# Mutating a nanobody against a Streptomyces AbiEii/AbiGii family protein

The target was a nucleotidyl transferase of the AbiEii/AbiGii toxin family from an unclassified Streptomyces, possibly a single domain of it. Its binding site spanned a helical stretch and the following loop, with small and hydrophobic residues flanked by positive charges. All structures and binding outcomes here were computed, not measured.

Target sequence: MGKTYATPRAFRTAPVDWPTVRLYPLVDHIADKVCALYERHGAEVSSRYRDLADLLLISQQERIDGPAAHRAIHHEADQRRRRGTDVTMPRSFEAPGPDWHDKYPGAAALVLGLRGCRTFPEAARAAKEFLDPLLDGTVTGDWDHESGTWQQHRTS

Starting nanobody sequence: QVQLQESGGGLVQPGGSLRLSCAASGSTFNILAMGWYRQVPGKERELVATIIDEGRTDFADSARGRFTISRGNAKNTVYLQMNNLKPEDTAVYYCWSVLDEDEGEITWGQGTQVTVSS

Folding the sequences together gives this model.
């Protein structure tokens, strides 16, 4: 089983100090960003608005092994919890906090190459399509970025 | 704390060109990116173009290849050159800016009307 090692376009929008590209398996990048959306610091909800836009850009550019991404998300969440971080993910995408409608568009504007998903309602709709099967564990196949759908596999 | 003023809108024939300008004033030191949205009445705003700097720009698919975006010398002014205009480009065009902070807050201009009609 080959892993995808790539520097997706979404990661080229990260801040300074990228003279050395940090190469992770794609599913580990997805897991990191999903966990960041729902990581809490005391009562404070996530302000990682750009991570949602980056996830959506990944979904527009990459084929993704769904079961592998689901496993990576759970593994990363467990690791953060073992380090004492509160990571509580919903079964379906929901706004991580009350400011997301107003604050998401500015962060999304910085994510070059993103097609649509520039308002929070539009982004939330796309996020439900992409993330819900990963969050609730129903994913059985690959994400097809060209159609924007999960291609369910027969698991027999 | 940042104020944006658009100019350059107007009426143009299909196939024609317009250049929109947006001047930022106030506390402009922290502007990270600027760009343009457009809105047809009754519809949601559509991102048209983004510029962080001359090497990092992006466009909506409907604008790609026809529009270019640039920033002025002090990076407080952004220009949208619109070529080969089509009736579908008719909209109110809003300049926007994002500050050099992780807040994601957009500042909007007042808007300038572009009408493409024969």
């Amino acid at each position: 089983m080959g892993k995808t090692y790539a520097t997706p376009r979404a990661f080229r929008t990260a801040p300074v100090d990228w003279p050395t590209v940090r190469l992770y398996p794609l599913v580990d990048h997805i897991a990191d960003k999903v966990c960041a959306l729902y990581e809490r610091h005391g009562a404070e909800v996530s302000s990682r608005y750009r991570d949602l836009a980056d996830l959506l850009l990944i979904s527009q550019q990459e084929r993704i092994d769904g079961p592998a991404a689901h496993r990576a998300i759970h593994h990363e969440a467990d690791q953060r919890r073992r380090r004492g971080t509160d990571v509580t993910m919903p079964r379906s995408f929901e706004a991580p906090g009350p400011d997301w409608h107003d604050k998401y568009p500015g962060a999304a504007a910085l994510v070059l190459g993103l097609r649509g998903c520039r308002t929070f309602p539009e982004a939330a709709r796309a996020a439900k399509e992409f993330l819900d099967p990963l969050l609730d564990g129903t994913v059985t196949g690959d994400w097809d970025h060209e159609s924007g759908t999960w291609q369910q596999h027969r698991t027999s | 704390q940042v104020q944006l003023q658009e100019s350059g809108g107007g009426l143009v024939q299909p196939g024609g060109s317009l250049r929109l300008s947006c001047a930022a004033s106030g506390s402009t030191f922290n502007i990270l990116a600027m760009g343009w949205y457009r809105q047809v009445p009754g519809k949601e705003r559509e991102l048209v173009a983004t510029i962080i700097d001359e090497g990092r720009t992006d466009f909506a698919d409907s604008a790609r290849g026809r529009f270019t975006i640039s920033r002025g010398n002090a990076k407080n002014t952004v220009y949208l050159q619109m070529n080969n205009l089509k009736p579908e480009d008719t909209a109110v065009y809003y300049c926007w800016s994002v500050l050099d902070e992780d807040e994601g807050e957009i500042t909007w201009g007042q808007g300038t009307q572009v009408t493409v009609s024969s």

Numbering runs sequentially along each chain rather than by an antibody scheme. Every mutation was made in the 118-residue nanobody, on the running best.

Round 1. Leu32 in CDR1 was changed to Arg, and Gly104 and Ile106 in CDR3 both to Phe. Leu32 had touched target Leu110, Gly104 had formed a backbone hydrogen bond with target Gly106, and Ile106 had rested on target Pro105 and Gly106. Carrying these mutations, the nanobody was predicted to bind more weakly than the starting design. It could not be placed reliably, leaving the cause unknown.

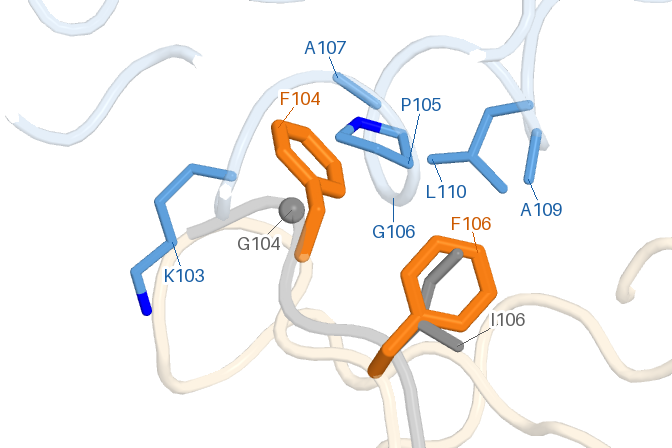
Gly104 to Phe and Ile106 to Phe near target Pro105 and Gly106, with old side chains gray, new ones orange and target residues blue. The close-ups each come from a single predicted structure, whose polar contacts are dashed; the text goes by what most predictions agree on, which may be fewer bonds.

Round 2. In CDR3, Glu105, which formed a salt bridge with target Lys103, became Pro, and Ile106 became Val. The computed outcome was negative for binding. Pro105 found no lasting partner, and Val106 reached only target Gly106. The nanobody shifted, losing the Gly104 hydrogen bond and the contact between its Thr50 and target Leu112. Lost charge, a constrained backbone and reduced packing could each have contributed.

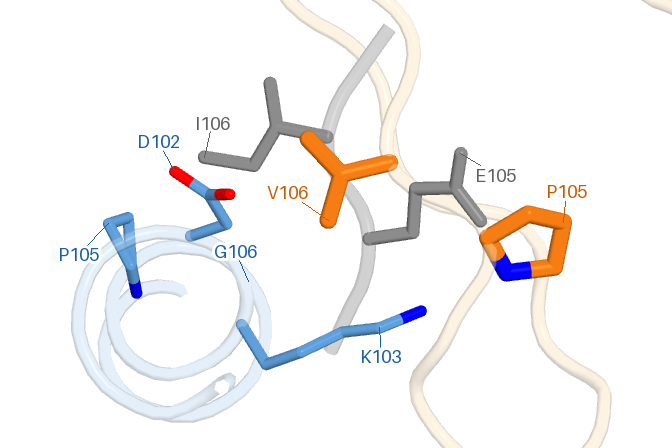
Glu105 to Pro and Ile106 to Val near target Lys103, Pro105 and Gly106.

Round 3. Leu32 to Arg and Ile106 to Phe were joined by Ile52 to Leu, at a CDR2 position lying against target Leu110 and Leu112. The prediction was a better binder, and it became the running best. Leu52 kept both partners, while Phe106 covered target Pro105, Gly106 and now Ala109. Nanobody Val98 also reached target Leu110. Broader hydrophobic packing plausibly outweighed the loss of the Gly104 hydrogen bond and Arg32's lack of steady contact.

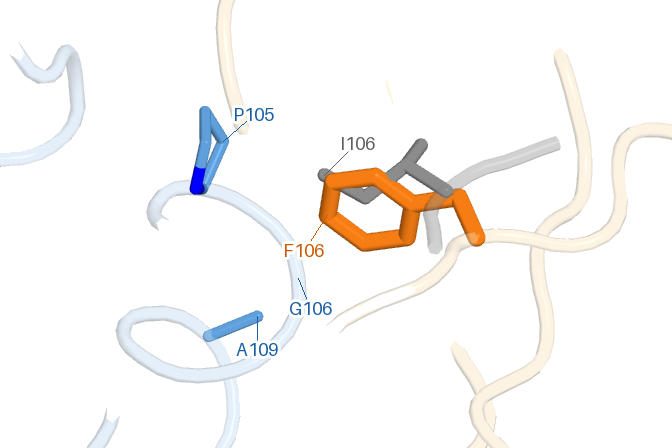
Ile106 to Phe beside target Pro105, Gly106 and Ala109.

Round 4. Here Phe29 to Ser and Glu105 to Asp were examined. Phe29, in CDR1, had no regular partner, whereas Glu105 paired with target Lys103. Predicted binding was diminished. Neither new residue held a contact, suggesting that Asp was too short for the salt bridge. Thr50 left target Leu112, and new hydrogen bonds from framework Tyr37 and Glu44 to target Arg118 and His101, respectively, apparently did not compensate.

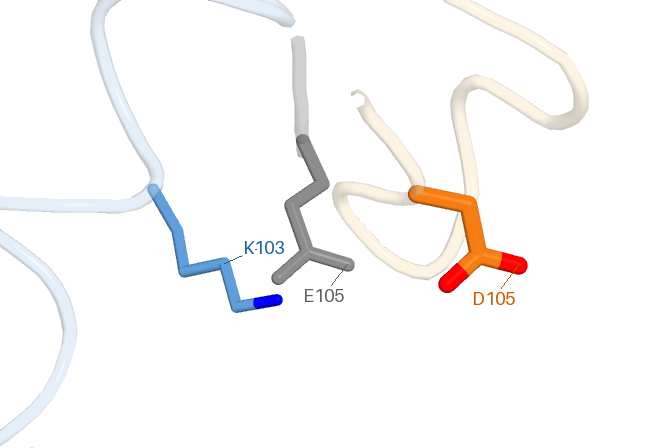
Glu105 to Asp beside target Lys103.

Round 5. Phe29 became Tyr, and Gly104, which now only grazed target Tyr49, Lys103, Gly106 and Ala107, became Gln. This variant was predicted to bind more weakly than the running best. Tyr29 made no stable contact, Gln104 leaned on target Tyr49, and Thr50 again left target Leu112. These changes offered no clear explanation.

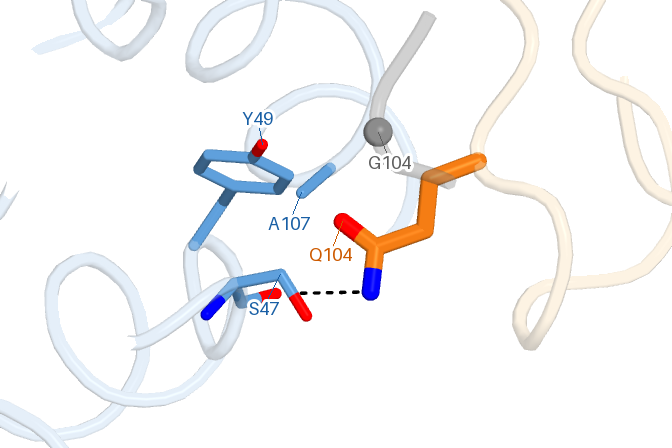
Gly104 to Gln near target Ser47, Tyr49 and Ala107, with the old binder laid onto the new pose.

Round 6. The mutations were Leu52 to Phe, Glu103 to Gln and Gly104 to Glu. Leu52 had nestled against target Leu110 and Leu112, while the two CDR3 residues had brushed target Tyr49 and Lys103. The computed outcome was strongly negative for binding. No dependable pose emerged, so crowding at 52 could not be distinguished from the effect of moving a charge in CDR3.

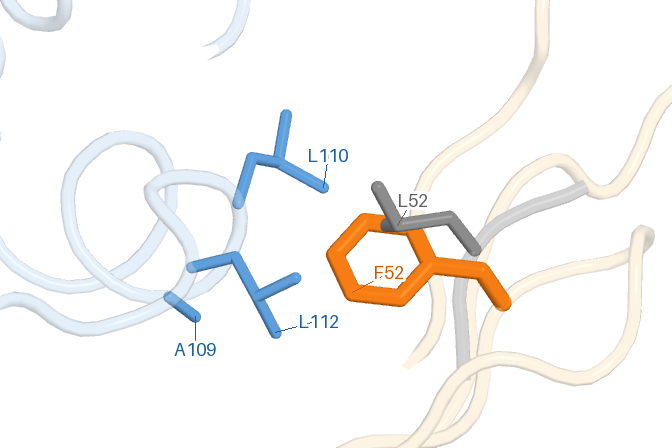
Leu52 to Phe near target Ala109, Leu110 and Leu112.

Round 7. Glu103, still at the fringe, became Trp, and Phe106, spanning target Pro105, Gly106 and Ala109, reverted to Ile. The predicted result was a worse binder. Trp103 only skimmed target Tyr49 and Lys103, and Ile106 lost target Ala109, although the Gly104 hydrogen bond returned. This suggested that the ring at 106 was useful, but the change at 103 prevented a clean test.

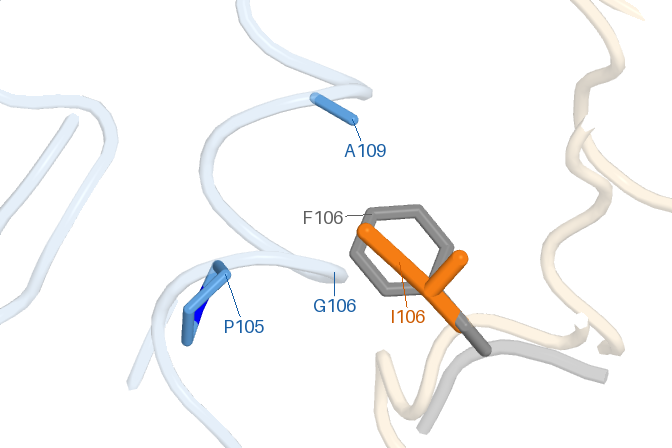
Phe106 to Ile beside target Pro105, Gly106 and Ala109.

Round 8. This round examined Phe29 to Tyr together with Trp96 to Lys and Asp102 to Glu in CDR3. Trp96 had lain on target Ala109, and Asp102 had lightly touched target Ser47 and Tyr49. Predicted binding fell sharply, and the complex was too uncertain to interpret. Replacing a hydrophobic ring with a positive charge at this already basic site was one plausible cause.

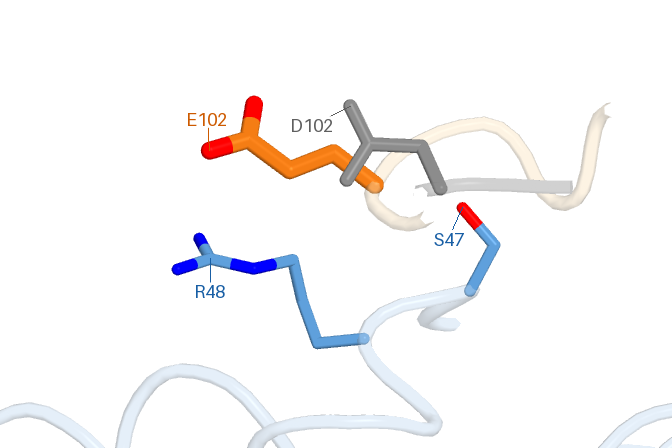
Asp102 to Glu near target Ser47 and Arg48.

Round 9. Arg32, which lacked a steady partner, became Lys, alongside Leu52 to Phe at the target's leucine pair and Asp102 to Glu at the rim. With these, the nanobody was expected to bind far more weakly. Phe52 still met both leucines and Lys32 grazed target Leu110, but Glu102 held no contact and Thr50 lost target Leu112. The larger ring may have disturbed the fit, though the contacts hardly explained so large a drop.

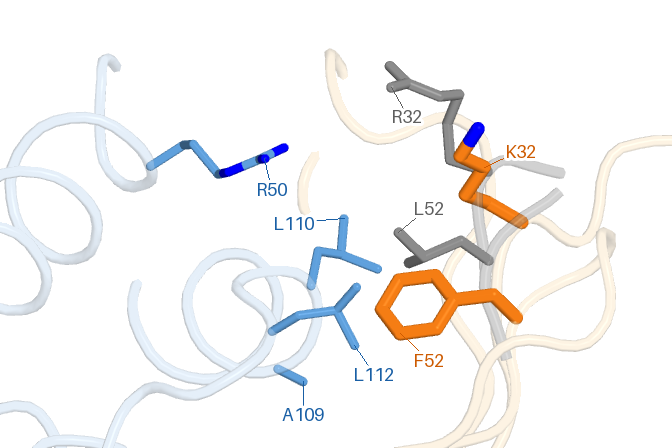
Leu52 to Phe and Arg32 to Lys near target Ala109, Leu110 and Leu112.

Round 10. Arg32 became Lys, Ala33 became Ile, and Arg56 became Trp. Ala33 in CDR1 had just reached target Leu110, and Arg56 in CDR2 had lain along target Leu112. The computed effect on binding was strongly unfavorable, with no credible placement. Added bulk at 33 or 56 may have obstructed the approach to those leucines.

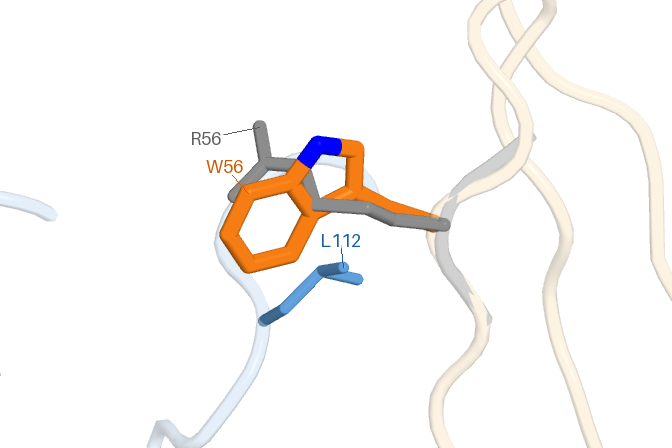
Arg56 to Trp beside target Leu112, with the variant laid onto the earlier design's pose.

Round 11. Asp58 in CDR2 became Ser, and the peripheral Asp102 became Tyr. Asp58 had touched target Leu112, hydrogen-bonded to the backbone of target Gly113 and formed a salt bridge with target Arg118. The prediction was a much worse binder, with no well-defined pose. Short, uncharged Ser could not supply that salt bridge, making it the likelier cause, though Tyr102 was not excluded.

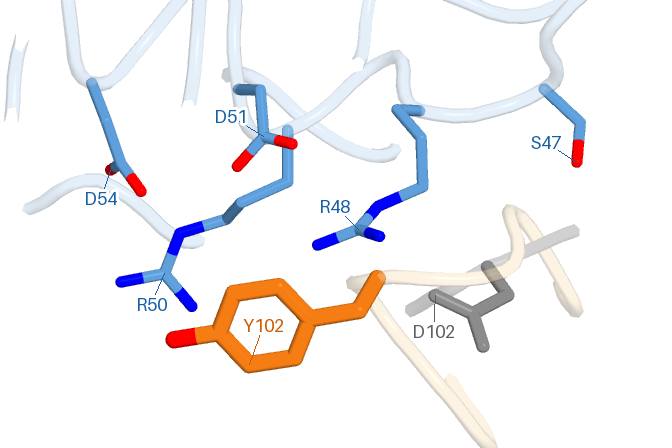
Asp102 to Tyr near target Ser47, Arg48, Arg50, Asp51 and Asp54.

Round 12. Thr57 to Leu, at a CDR2 position glancing off target Leu112, was examined with Gly104 to Ile, beside the target helix. Modelled binding was greatly diminished. Leu57 remained marginal, while Ile104 met target Gly106 and Ala107 and made a backbone hydrogen bond to target Lys103. However, the salt bridges from Glu101 to target Arg50 and from Glu105 to target Lys103 disappeared, as did Thr50's contact. The branched side chain may have distorted CDR3.

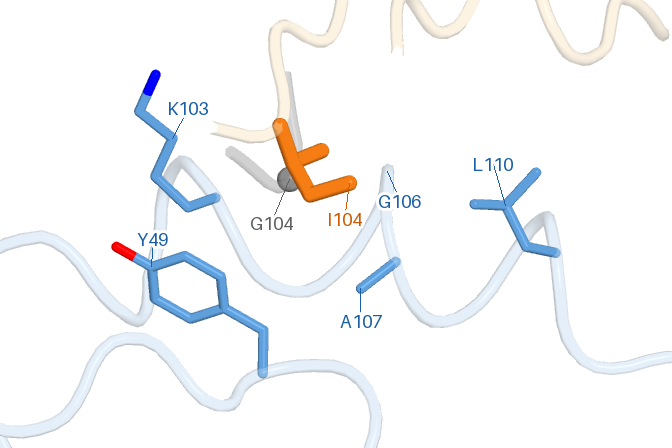
Gly104 to Ile among target Tyr49, Lys103, Gly106, Ala107 and Leu110.

Round 13. Ala33, at the edge of target Leu110, became Met, and Leu52, against target Leu110 and Leu112, became Phe. Carrying both, the nanobody was predicted to be a far weaker binder, and its position was unresolved. Both mutations added volume near the same target leucine, so crowding was a reasonable inference.

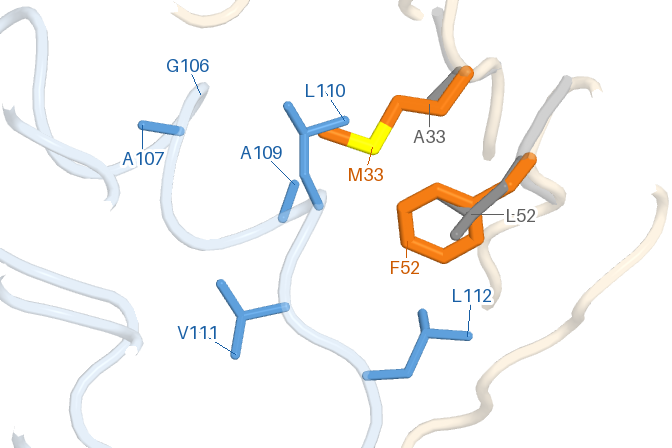
Ala33 to Met and Leu52 to Phe near target Leu110 and Leu112, with the variant laid onto the earlier design's pose.

Round 14. In CDR3, Val98, resting on target Gly106 and Leu110, became Ile, and the loosely contacting Gly104 became Tyr. The computed outcome was positive for binding, and this variant became the running best. Ile98 retained both partners, while Tyr104 lay against target Tyr49, Gly106, Ala107 and Leu110. Its flat ring plausibly filled space left open by the small helix residues. Phe104 had fared poorly in round 1, but with different neighbors and no hydroxyl, so the credit remained shared with Ile98.

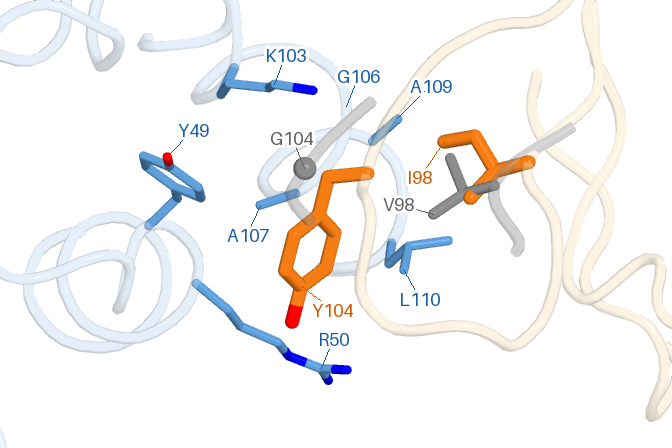
Val98 to Ile and Gly104 to Tyr among target Tyr49, Gly106, Ala107 and Leu110.

Round 15. Thr57, at the margin of target Leu112, became Lys. Ile98 and Tyr104, which both covered target Gly106 and Leu110, became Met and Leu, respectively. The prediction was a much worse binder that could not be positioned with confidence. Altered shape over the helix or added positive charge near the target's basic loop might have been responsible.

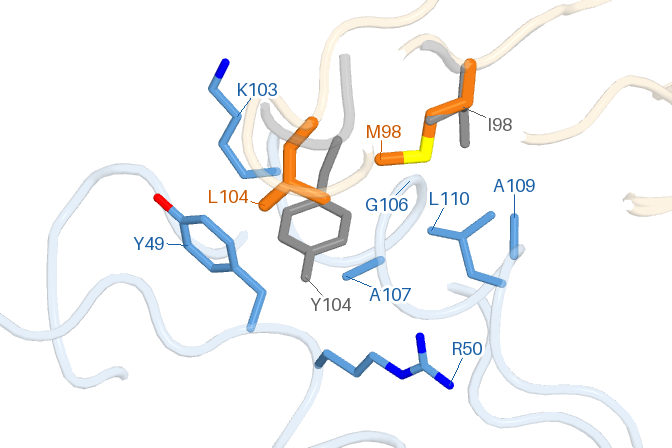
Ile98 to Met and Tyr104 to Leu near target Tyr49, Gly106 and Leu110, with the variant laid onto the earlier design's pose.

The best design overall came from round 14 and carried Leu32 to Arg, Ile52 to Leu, Val98 to Ile, Gly104 to Tyr and Ile106 to Phe. It was predicted to bind far better than the start, with moderate confidence in its interface.

Final nanobody sequence: QVQLQESGGGLVQPGGSLRLSCAASGSTFNIRAMGWYRQVPGKERELVATILDEGRTDFADSARGRFTISRGNAKNTVYLQMNNLKPEDTAVYYCWSILDEDEYEFTWGQGTQVTVSS

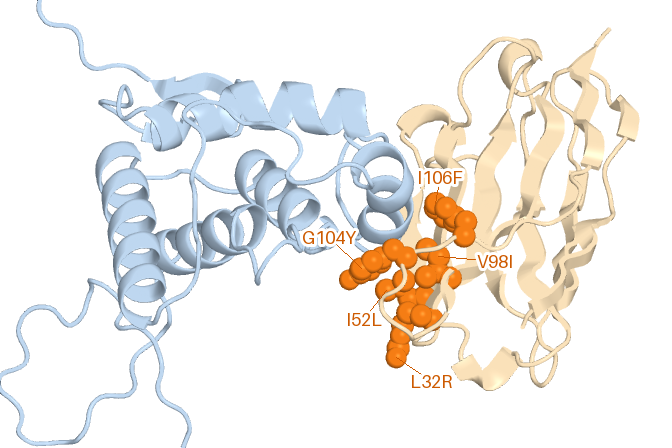
The final complex, with the target pale blue, the nanobody pale orange and side chains differing from the start as orange spheres.

The predictions favored hydrophobic cover for the target helix from Pro105 to Leu110, supplied by nanobody Trp96, Ile98, Tyr104 and Phe106, with Tyr104 also reaching target Tyr49. They favored a medium aliphatic residue, Leu52, against target Leu110 and Leu112, with nanobody Arg56 also along Leu112. The target's basic loop suited acidic partners: nanobody Asp58 for Arg118 and the Gly113 backbone, and framework Asp61 for Arg115.

The predictions disfavored variants with Phe at 52, larger residues at 33, Lys at 96, Ser at 58, or Pro or Asp at 105. Extra contact at 104 was not enough by itself, as the Gln and Ile variants showed. Because no mutation was tested alone, these preferences were inferences from combinations.